# Side-chain substitutions in a minibinder against a Chloroflexota oxidase-family protein

A surface that mixes exposed hydrocarbon with charge poses a chemical problem: a binder must cover the nonpolar groups without stranding the polar ones beside them. A 91-residue minibinder faced such a site on a pyridoxamine 5'-phosphate oxidase family protein from a Chloroflexota bacterium. All structures and binding effects described here were computed, not measured.

Target sequence: MQASSVISAQQLVAGQQEGVLATLSVRHAGWPFASLAPYALDVRGEPLLLLSNLAEHTRNLRADARASLLVQDGGGQAGARLTLLGEVAELTADEAVADARQRYVERHPDTAEYFSVLDFRLYVLHVRAARFIAGYGDMGWLDAAELIATA

Starting binder: GRRLLTAEEALAKVDRLIRAVENIISDDDENETERELRRELRAALRRNKRELRAIPPGDGEAIDAEYERGSREVSAIYRKFSAAREAHLAR

Modelled complex:
Amino acid sequence: MQASSVISAQQLVAGQQEGVLATLSVRHAGWPFASLAPYALDVRGEPLLLLSNLAEHTRNLRADARASLLVQDGGGQAGARLTLLGEVAELTADEAVADARQRYVERHPDTAEYFSVLDFRLYVLHVRAARFIAGYGDMGWLDAAELIATA
Amino acid sequence: GRRLLTAEEALAKVDRLIRAVENIISDDDENETERELRRELRAALRRNKRELRAIPPGDGEAIDAEYERGSREVSAIYRKFSAAREAHLAR
């Protein structure tokens, strides 16, 4: 993928606040299950998800961590979209949770009380590959190394 | 540092919790224990909202204290509901 396309994909995912999360349904024998998922980005640019233990997509992810997140700019067929493929893992180390919580609440200030009152937990989508479509003439596959910062 | 909540801020926080609960807790395969705890959770949230509305807007300490009291009540019921739900789904 060209460097300008990589930058555009990074800008898209950094600029949006919500995507469509696809998970593998435990209730329905692995059928694709789509749900809305607000997200933030960690320091490396990987999506952070704040998920309820009670939600269907969380139950699905606990049975099979494979997922995708579709992010779009709202421009329809003329707009940009990015599909991130990867595996979702719960953050459990205290410092990792604290850092991710700060970034998530900065992005979604209305969720601060979810952490203390409703027992929501943070998850990260560890990206393996991505498909970027920037409208006319600019599309391709990205490896995780092209999209996610290493250091 | 932490400043006292205004009435508007406290009510907005409770409204967001109500919305979150309604978006999460809506599965028709709940057992009776889960349904009762869901009703208790809704009642606790609505009670918190009602009590906050009854406090004079200038009494920031009372507003903050009621929000914290209601939050502890809600959290306790939510934990019971979550545990009951998790046990049910593990079968």

The binder's first and third helices lay against the target's helical stretch from Asp110 to Val117 and the loops carrying Leu54 and Leu118. Each trial made substitutions in the binder and was compared with the parent sequence, the best design up to that point.

## 1. R16K and R85A

The modelled interface deteriorated, and the parent sequence was kept. Binder Arg16, in the first helix, had formed salt bridges to target Asp110 and Glu113 and a hydrogen bond to the Asp110 backbone; lysine retained only the Asp110 bridge. In the third helix, Ala85 removed a charge near target Arg27 but also gave up packing on Leu54.

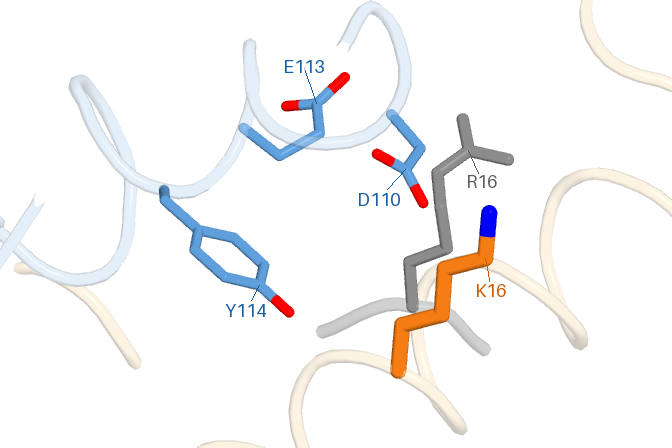
R16K beside target Asp110, Glu113 and Tyr114, with the old side chain gray, the new one orange and target residues blue. Only one of the repeated predictions is pictured each time, with dashes for its possible hydrogen bonds; only those that persist from model to model count as bonds in the text.

## 2. L17K and E86Q

This pair made the modelled interface deteriorate sharply and was discarded. No reliable bound arrangement emerged. Binder Leu17 had nestled among target Glu113, Tyr114, Val117 and Leu118, a largely nonpolar setting probably ill suited to lysine. Binder Glu86 had paired with target Arg62 through a charge that glutamine lacks.

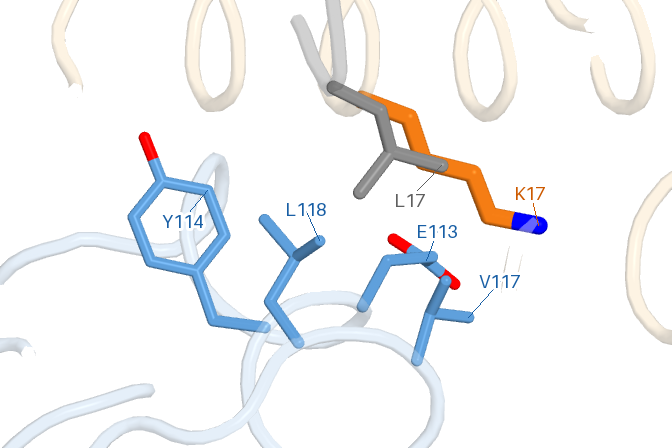
L17K with target Glu113, Tyr114, Val117 and Leu118.

## 3. R16N and F81Y

The modelled interface improved, and the variant became the parent sequence. Binder Asn16 gave up arginine's salt bridges but kept the bond to the target's Asp110 backbone, adding hydrogen bonds to Glu113 and, through its own backbone, Tyr114. Binder Tyr81 rested on target Leu54 as phenylalanine had. Binder Val21 also reached target Leu118, suggesting that the shorter residue at 16 let the helix sit closer.

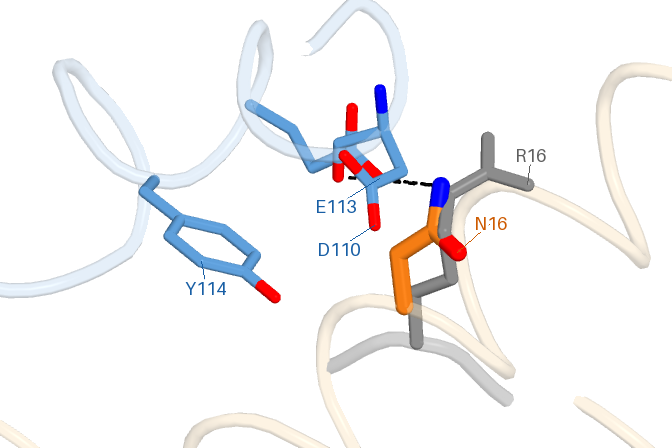
R16N with target Asp110, Glu113 and Tyr114.

## 4. A20N, D29E and R85Q

A large deterioration of the modelled interface ruled out this set. Binder Ala20 had touched target Tyr114 and Phe120. Asparagine reached Leu118 as well, but binder Asn16 and Val21 lost contacts, as though the helix had been displaced. In the binder's loop, Glu29 lost aspartate's salt bridge to target Arg27, while Gln85 stayed on Leu54.

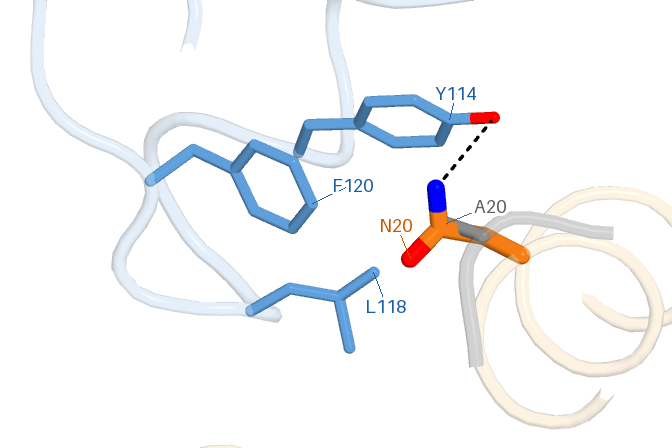
A20N with target Tyr114, Leu118 and Phe120.

## 5. K13H and Y78H

With two histidines, the modelled interface deteriorated markedly, so neither was kept. Binder His13 replaced a salt bridge to target Glu113 with a hydrogen bond. Binder Tyr78 had bonded to target Ser52 and Asp119 while lying against Leu54 and Leu118. Histidine held on near Asp119 but lost Ser52 and Leu54, probably for lack of reach.

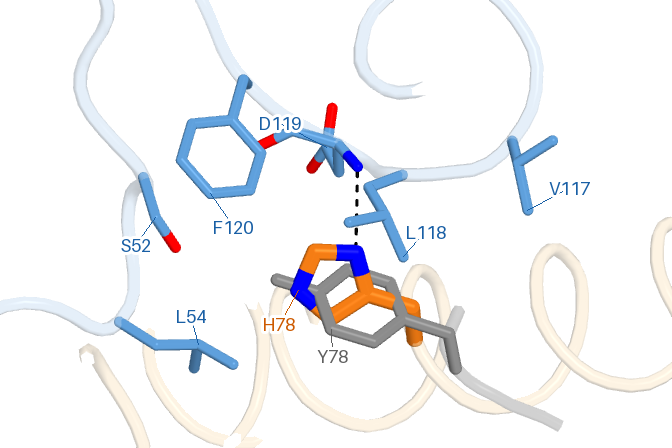
Y78H with target Ser52, Leu54 and residues 117 to 120.

## 6. I24V and E86L

These substitutions improved the modelled interface and were carried forward. Binder Val24 remained against target Ser52 and exchanged Phe120 for Leu54. Binder Leu86 traded a hydrogen bond to target Asn53 for packing on Asn53 and Leu54, and removed a negative charge near Asp119. Less repulsion and better cover of Leu54 may have outweighed the lost polar contacts, which included binder Asp29's bridge to Arg27.

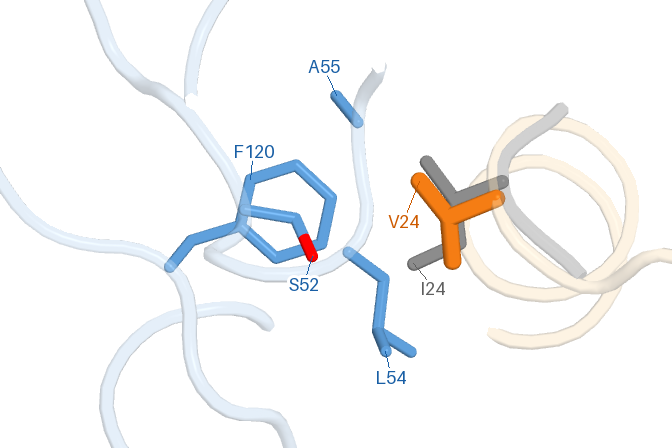
I24V with target Ser52, Leu54, Ala55 and Phe120.

## 7. A12L, Y78R and L89A

The modelled interface deteriorated severely, and the variant, which had no dependable pose, was dropped. Arginine at binder position 78 put a flexible cation where a ring had lain between target leucines, a likely mismatch. Ala89 shortened a side chain that had leaned on target Arg59. Binder position 12 had made no steady contact.

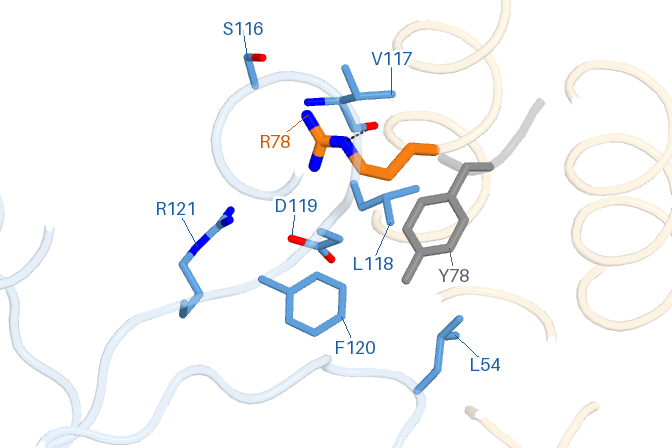
Y78R with target Leu54 and residues 116 to 121.

## 8. N16D, V24I and Y78F

The parent sequence stood, as the modelled interface deteriorated greatly. Binder Asp16 lost asparagine's hydrogen bonds and faced the like charge of target Asp110. Ile24 shifted from target Leu54 back to Phe120. Phe78 preserved the ring's packing but, without a hydroxyl, lost the bonds to target Ser52 and Asp119. Both repulsion and lost bonding were plausible causes.

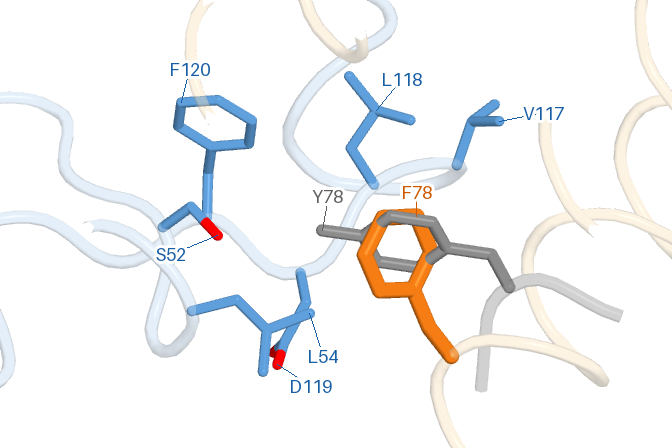
Y78F with target Ser52, Leu54 and residues 117 to 120.

## 9. L17A, V24K and V74M

Together these caused a steep deterioration of the modelled interface and were rejected. The complex could not be placed with confidence. Binder Ala17 probably left a gap beside target Val117 and Leu118, while Lys24 brought charge to a position facing Leu54. Met74 lengthened a side chain already touching target Val117.

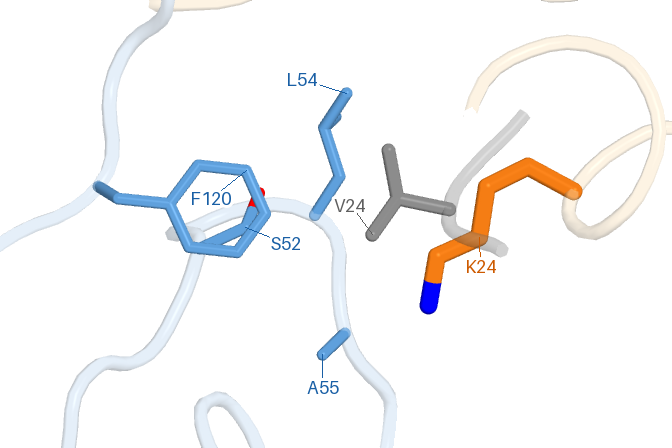
V24K, with the variant laid onto the parent's pose, near target Ser52, Leu54, Ala55 and Phe120.

## 10. S26Q and S82V

The modelled interface was essentially unchanged, and the parent sequence remained. Binder Gln26, at a previously unengaged loop position, bonded to the backbone of target Leu54. Val82 kept serine's contact with Leu54 and added Asp119. Binder Leu86 came off Leu54, perhaps offsetting these gains.

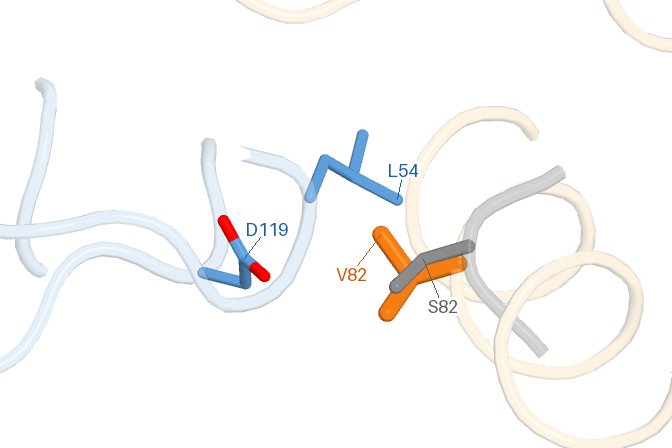
S82V with target Leu54 and Asp119.

## 11. A20G and Y78L

Here the modelled interface deteriorated substantially, and both substitutions were abandoned. Binder Gly20 made a backbone hydrogen bond to target Tyr114 but lost the methyl group's packing on Tyr114 and Phe120. Leu78 lost both of tyrosine's hydrogen bonds. Binder positions 78, 81 and 82 all left target Leu54, suggesting that the third helix had shifted.

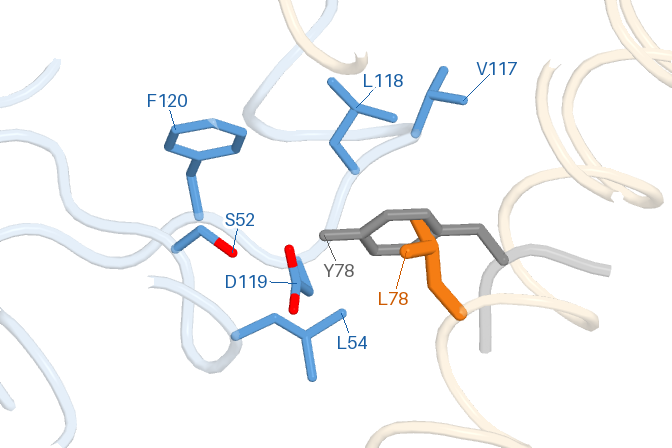
Y78L with target Ser52, Leu54 and residues 117 to 120.

## 12. N31T, Y67W and S82V

An improvement in the modelled interface made this the new parent sequence. Binder Tyr67 had only grazed target Glu113, whereas the larger tryptophan packed against it. Val82 touched target Leu54 as serine had, and position 31 stayed clear of the target. Since S82V had brought no net gain alongside S26Q, Trp67 was the likeliest contributor, although it was not tested alone.

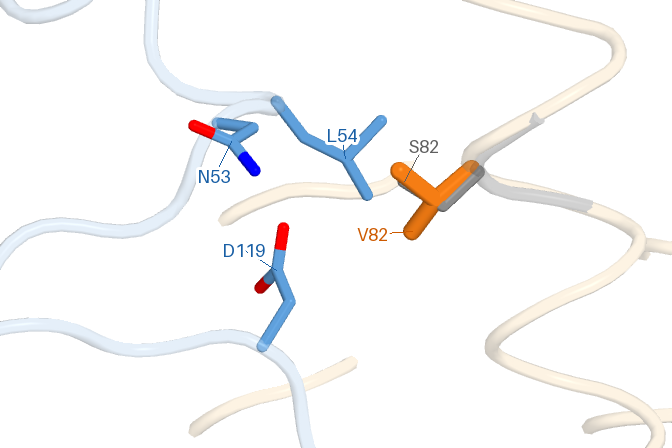
S82V with target Asn53, Leu54 and Asp119.

## 13. N16R, V24A and L89D

The modelled interface deteriorated heavily, leaving the parent sequence in place. Binder Arg16 regained a salt bridge to target Glu113 but lost the hydrogen bonds to Asp110 and Tyr114. Ala24 scarcely reached target Leu54, and Asp89 hardly met Arg59 despite their opposite charges. Binder Tyr78 also lost its bond to Ser52, consistent with a looser fit overall.

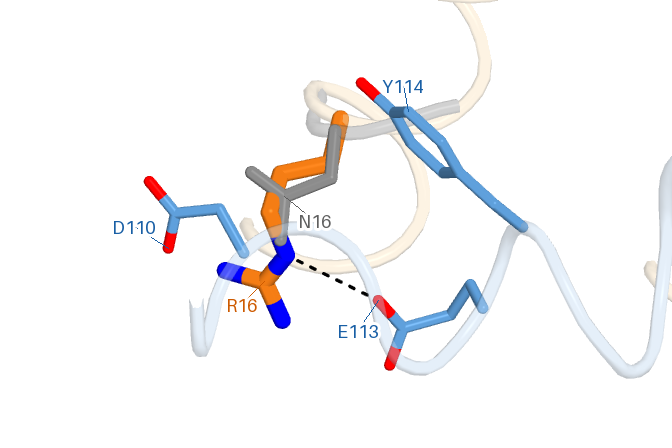
N16R with target Asp110, Glu113 and Tyr114.

## 14. A20W and Y81I

This variant was set aside after a large deterioration of the modelled interface. Binder Trp20 added target Leu118 to alanine's contacts, and Ile81 stayed on Leu54. However, binder Val21 left Leu118 and Asn16 lost its backbone bond to Tyr114. As with asparagine at position 20, the added bulk appeared to push its neighbours away.

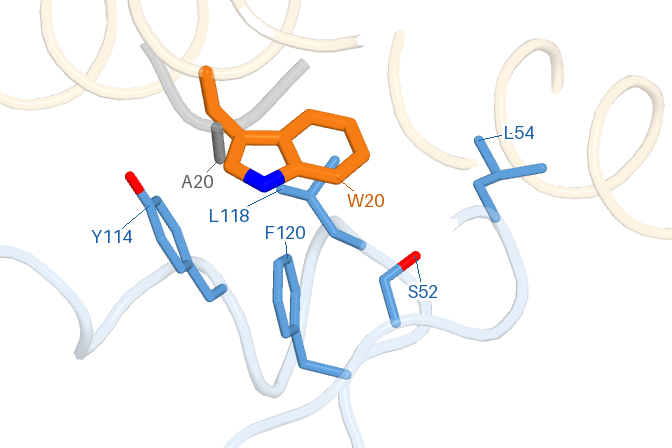
A20W with target Ser52, Leu54, Tyr114, Leu118 and Phe120.

## 15. A20M and Y78T

The modelled interface deteriorated considerably, and neither substitution was retained. Binder Met20 also reached target Leu118, while Asn16 rearranged around Tyr114 and no longer packed on Asp110. Thr78 still touched target Leu118 and Asp119 but lost Leu54 and both hydrogen bonds, so a hydroxyl on a short side chain seemed no replacement for tyrosine.

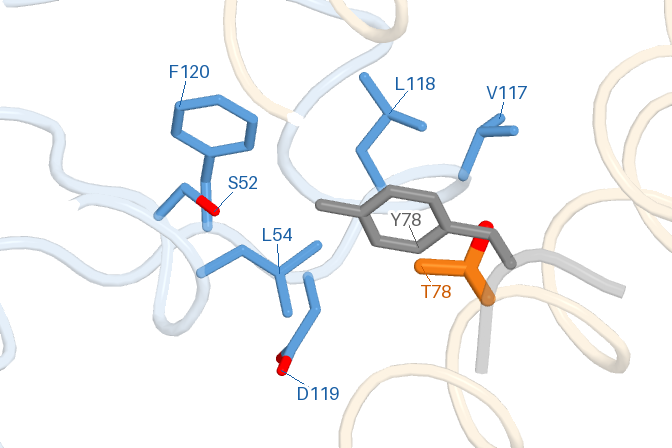
Y78T with target Ser52, Leu54 and residues 117 to 120.

## 16. N16L, L17D and Y78N

A severe deterioration of the modelled interface eliminated this combination. No credible pose was obtained, so the causes could only be inferred. Binder Leu16 had no side-chain hydrogen-bond donor, Asp17 put a carboxylate at a position facing target Glu113 and Leu118, and Asn78 lacked the ring that had covered Leu54.

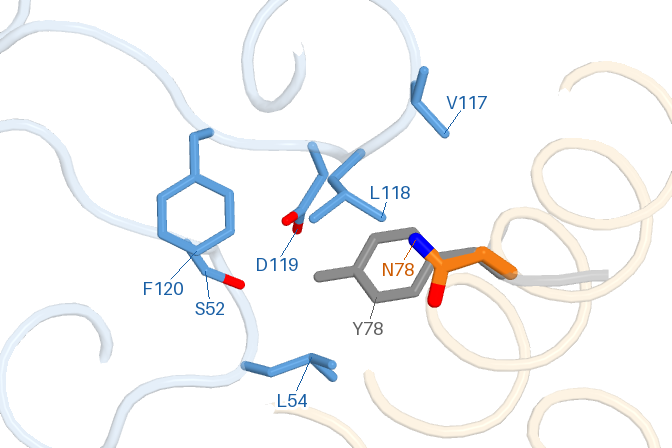
Y78N, with the variant laid onto the parent's pose, near target Ser52, Leu54 and residues 117 to 120.

## 17. L17F, Y78F and R79Y

The three aromatic substitutions made the modelled interface deteriorate strongly and were not adopted. Binder Phe17 gained target Tyr114 but lost Leu118. Phe78 again lacked the bonds to Ser52 and Asp119, and this time also left Leu54. Tyr79 exchanged arginine's bond to the target's Ser116 backbone for one to the Leu118 backbone and packed on Leu118 and Asp119, apparently too little to compensate.

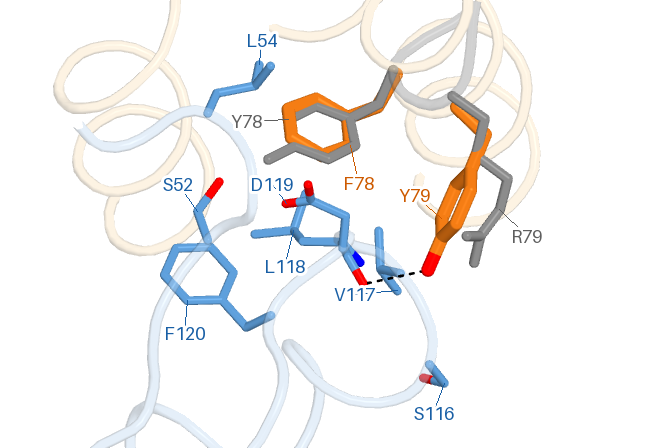
Y78F and R79Y with target Ser52, Leu54 and residues 116 to 120.

## The resulting design and what the target favors

The best design came from trial 12 and carried R16N, I24V, N31T, Y67W, F81Y, S82V and E86L. Its modelled interface was confidently predicted and greatly improved over the start.

Final binder: GRRLLTAEEALAKVDNLIRAVENVISDDDETETERELRRELRAALRRNKRELRAIPPGDGEAIDAEWERGSREVSAIYRKYVAARLAHLAR

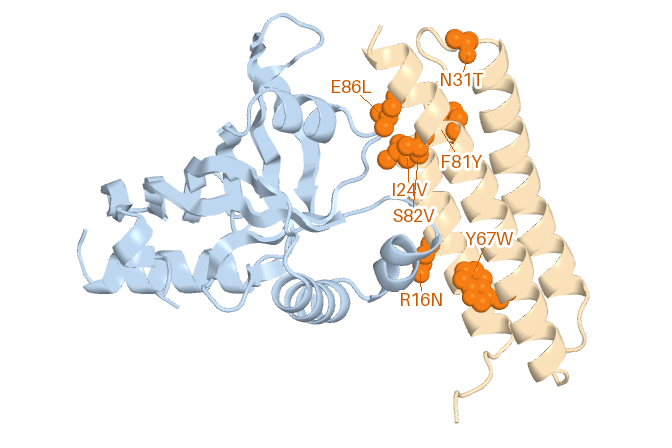
The final complex, with the target pale blue, the binder pale orange and side chains that differ from the start as orange spheres.

Because substitutions always came in groups, preferences at single positions remained inferences. The predictions favored Tyr78 at the binder's core, with its ring against target Leu54 and Leu118 and hydrogen bonds to Ser52 and Asp119. They favored closely sized nonpolar residues on the first helix: Leu17 against Val117 and Leu118, Ala20 against Tyr114 and Phe120, and Val24 against Leu54. On the third helix, Val74 covered Val117, while Tyr81, Val82 and Leu86 lined the Asn53 and Leu54 loop. At the target's acidic edge, the preferred set was a short, neutral hydrogen-bond donor at binder position 16, with Lys13 and Trp67 against Glu113.

The predictions disfavored replacing Tyr78 or Leu17, making Ala20 larger or smaller, placing charge at position 24, and setting acidic side chains beside target Asp110 or Asp119.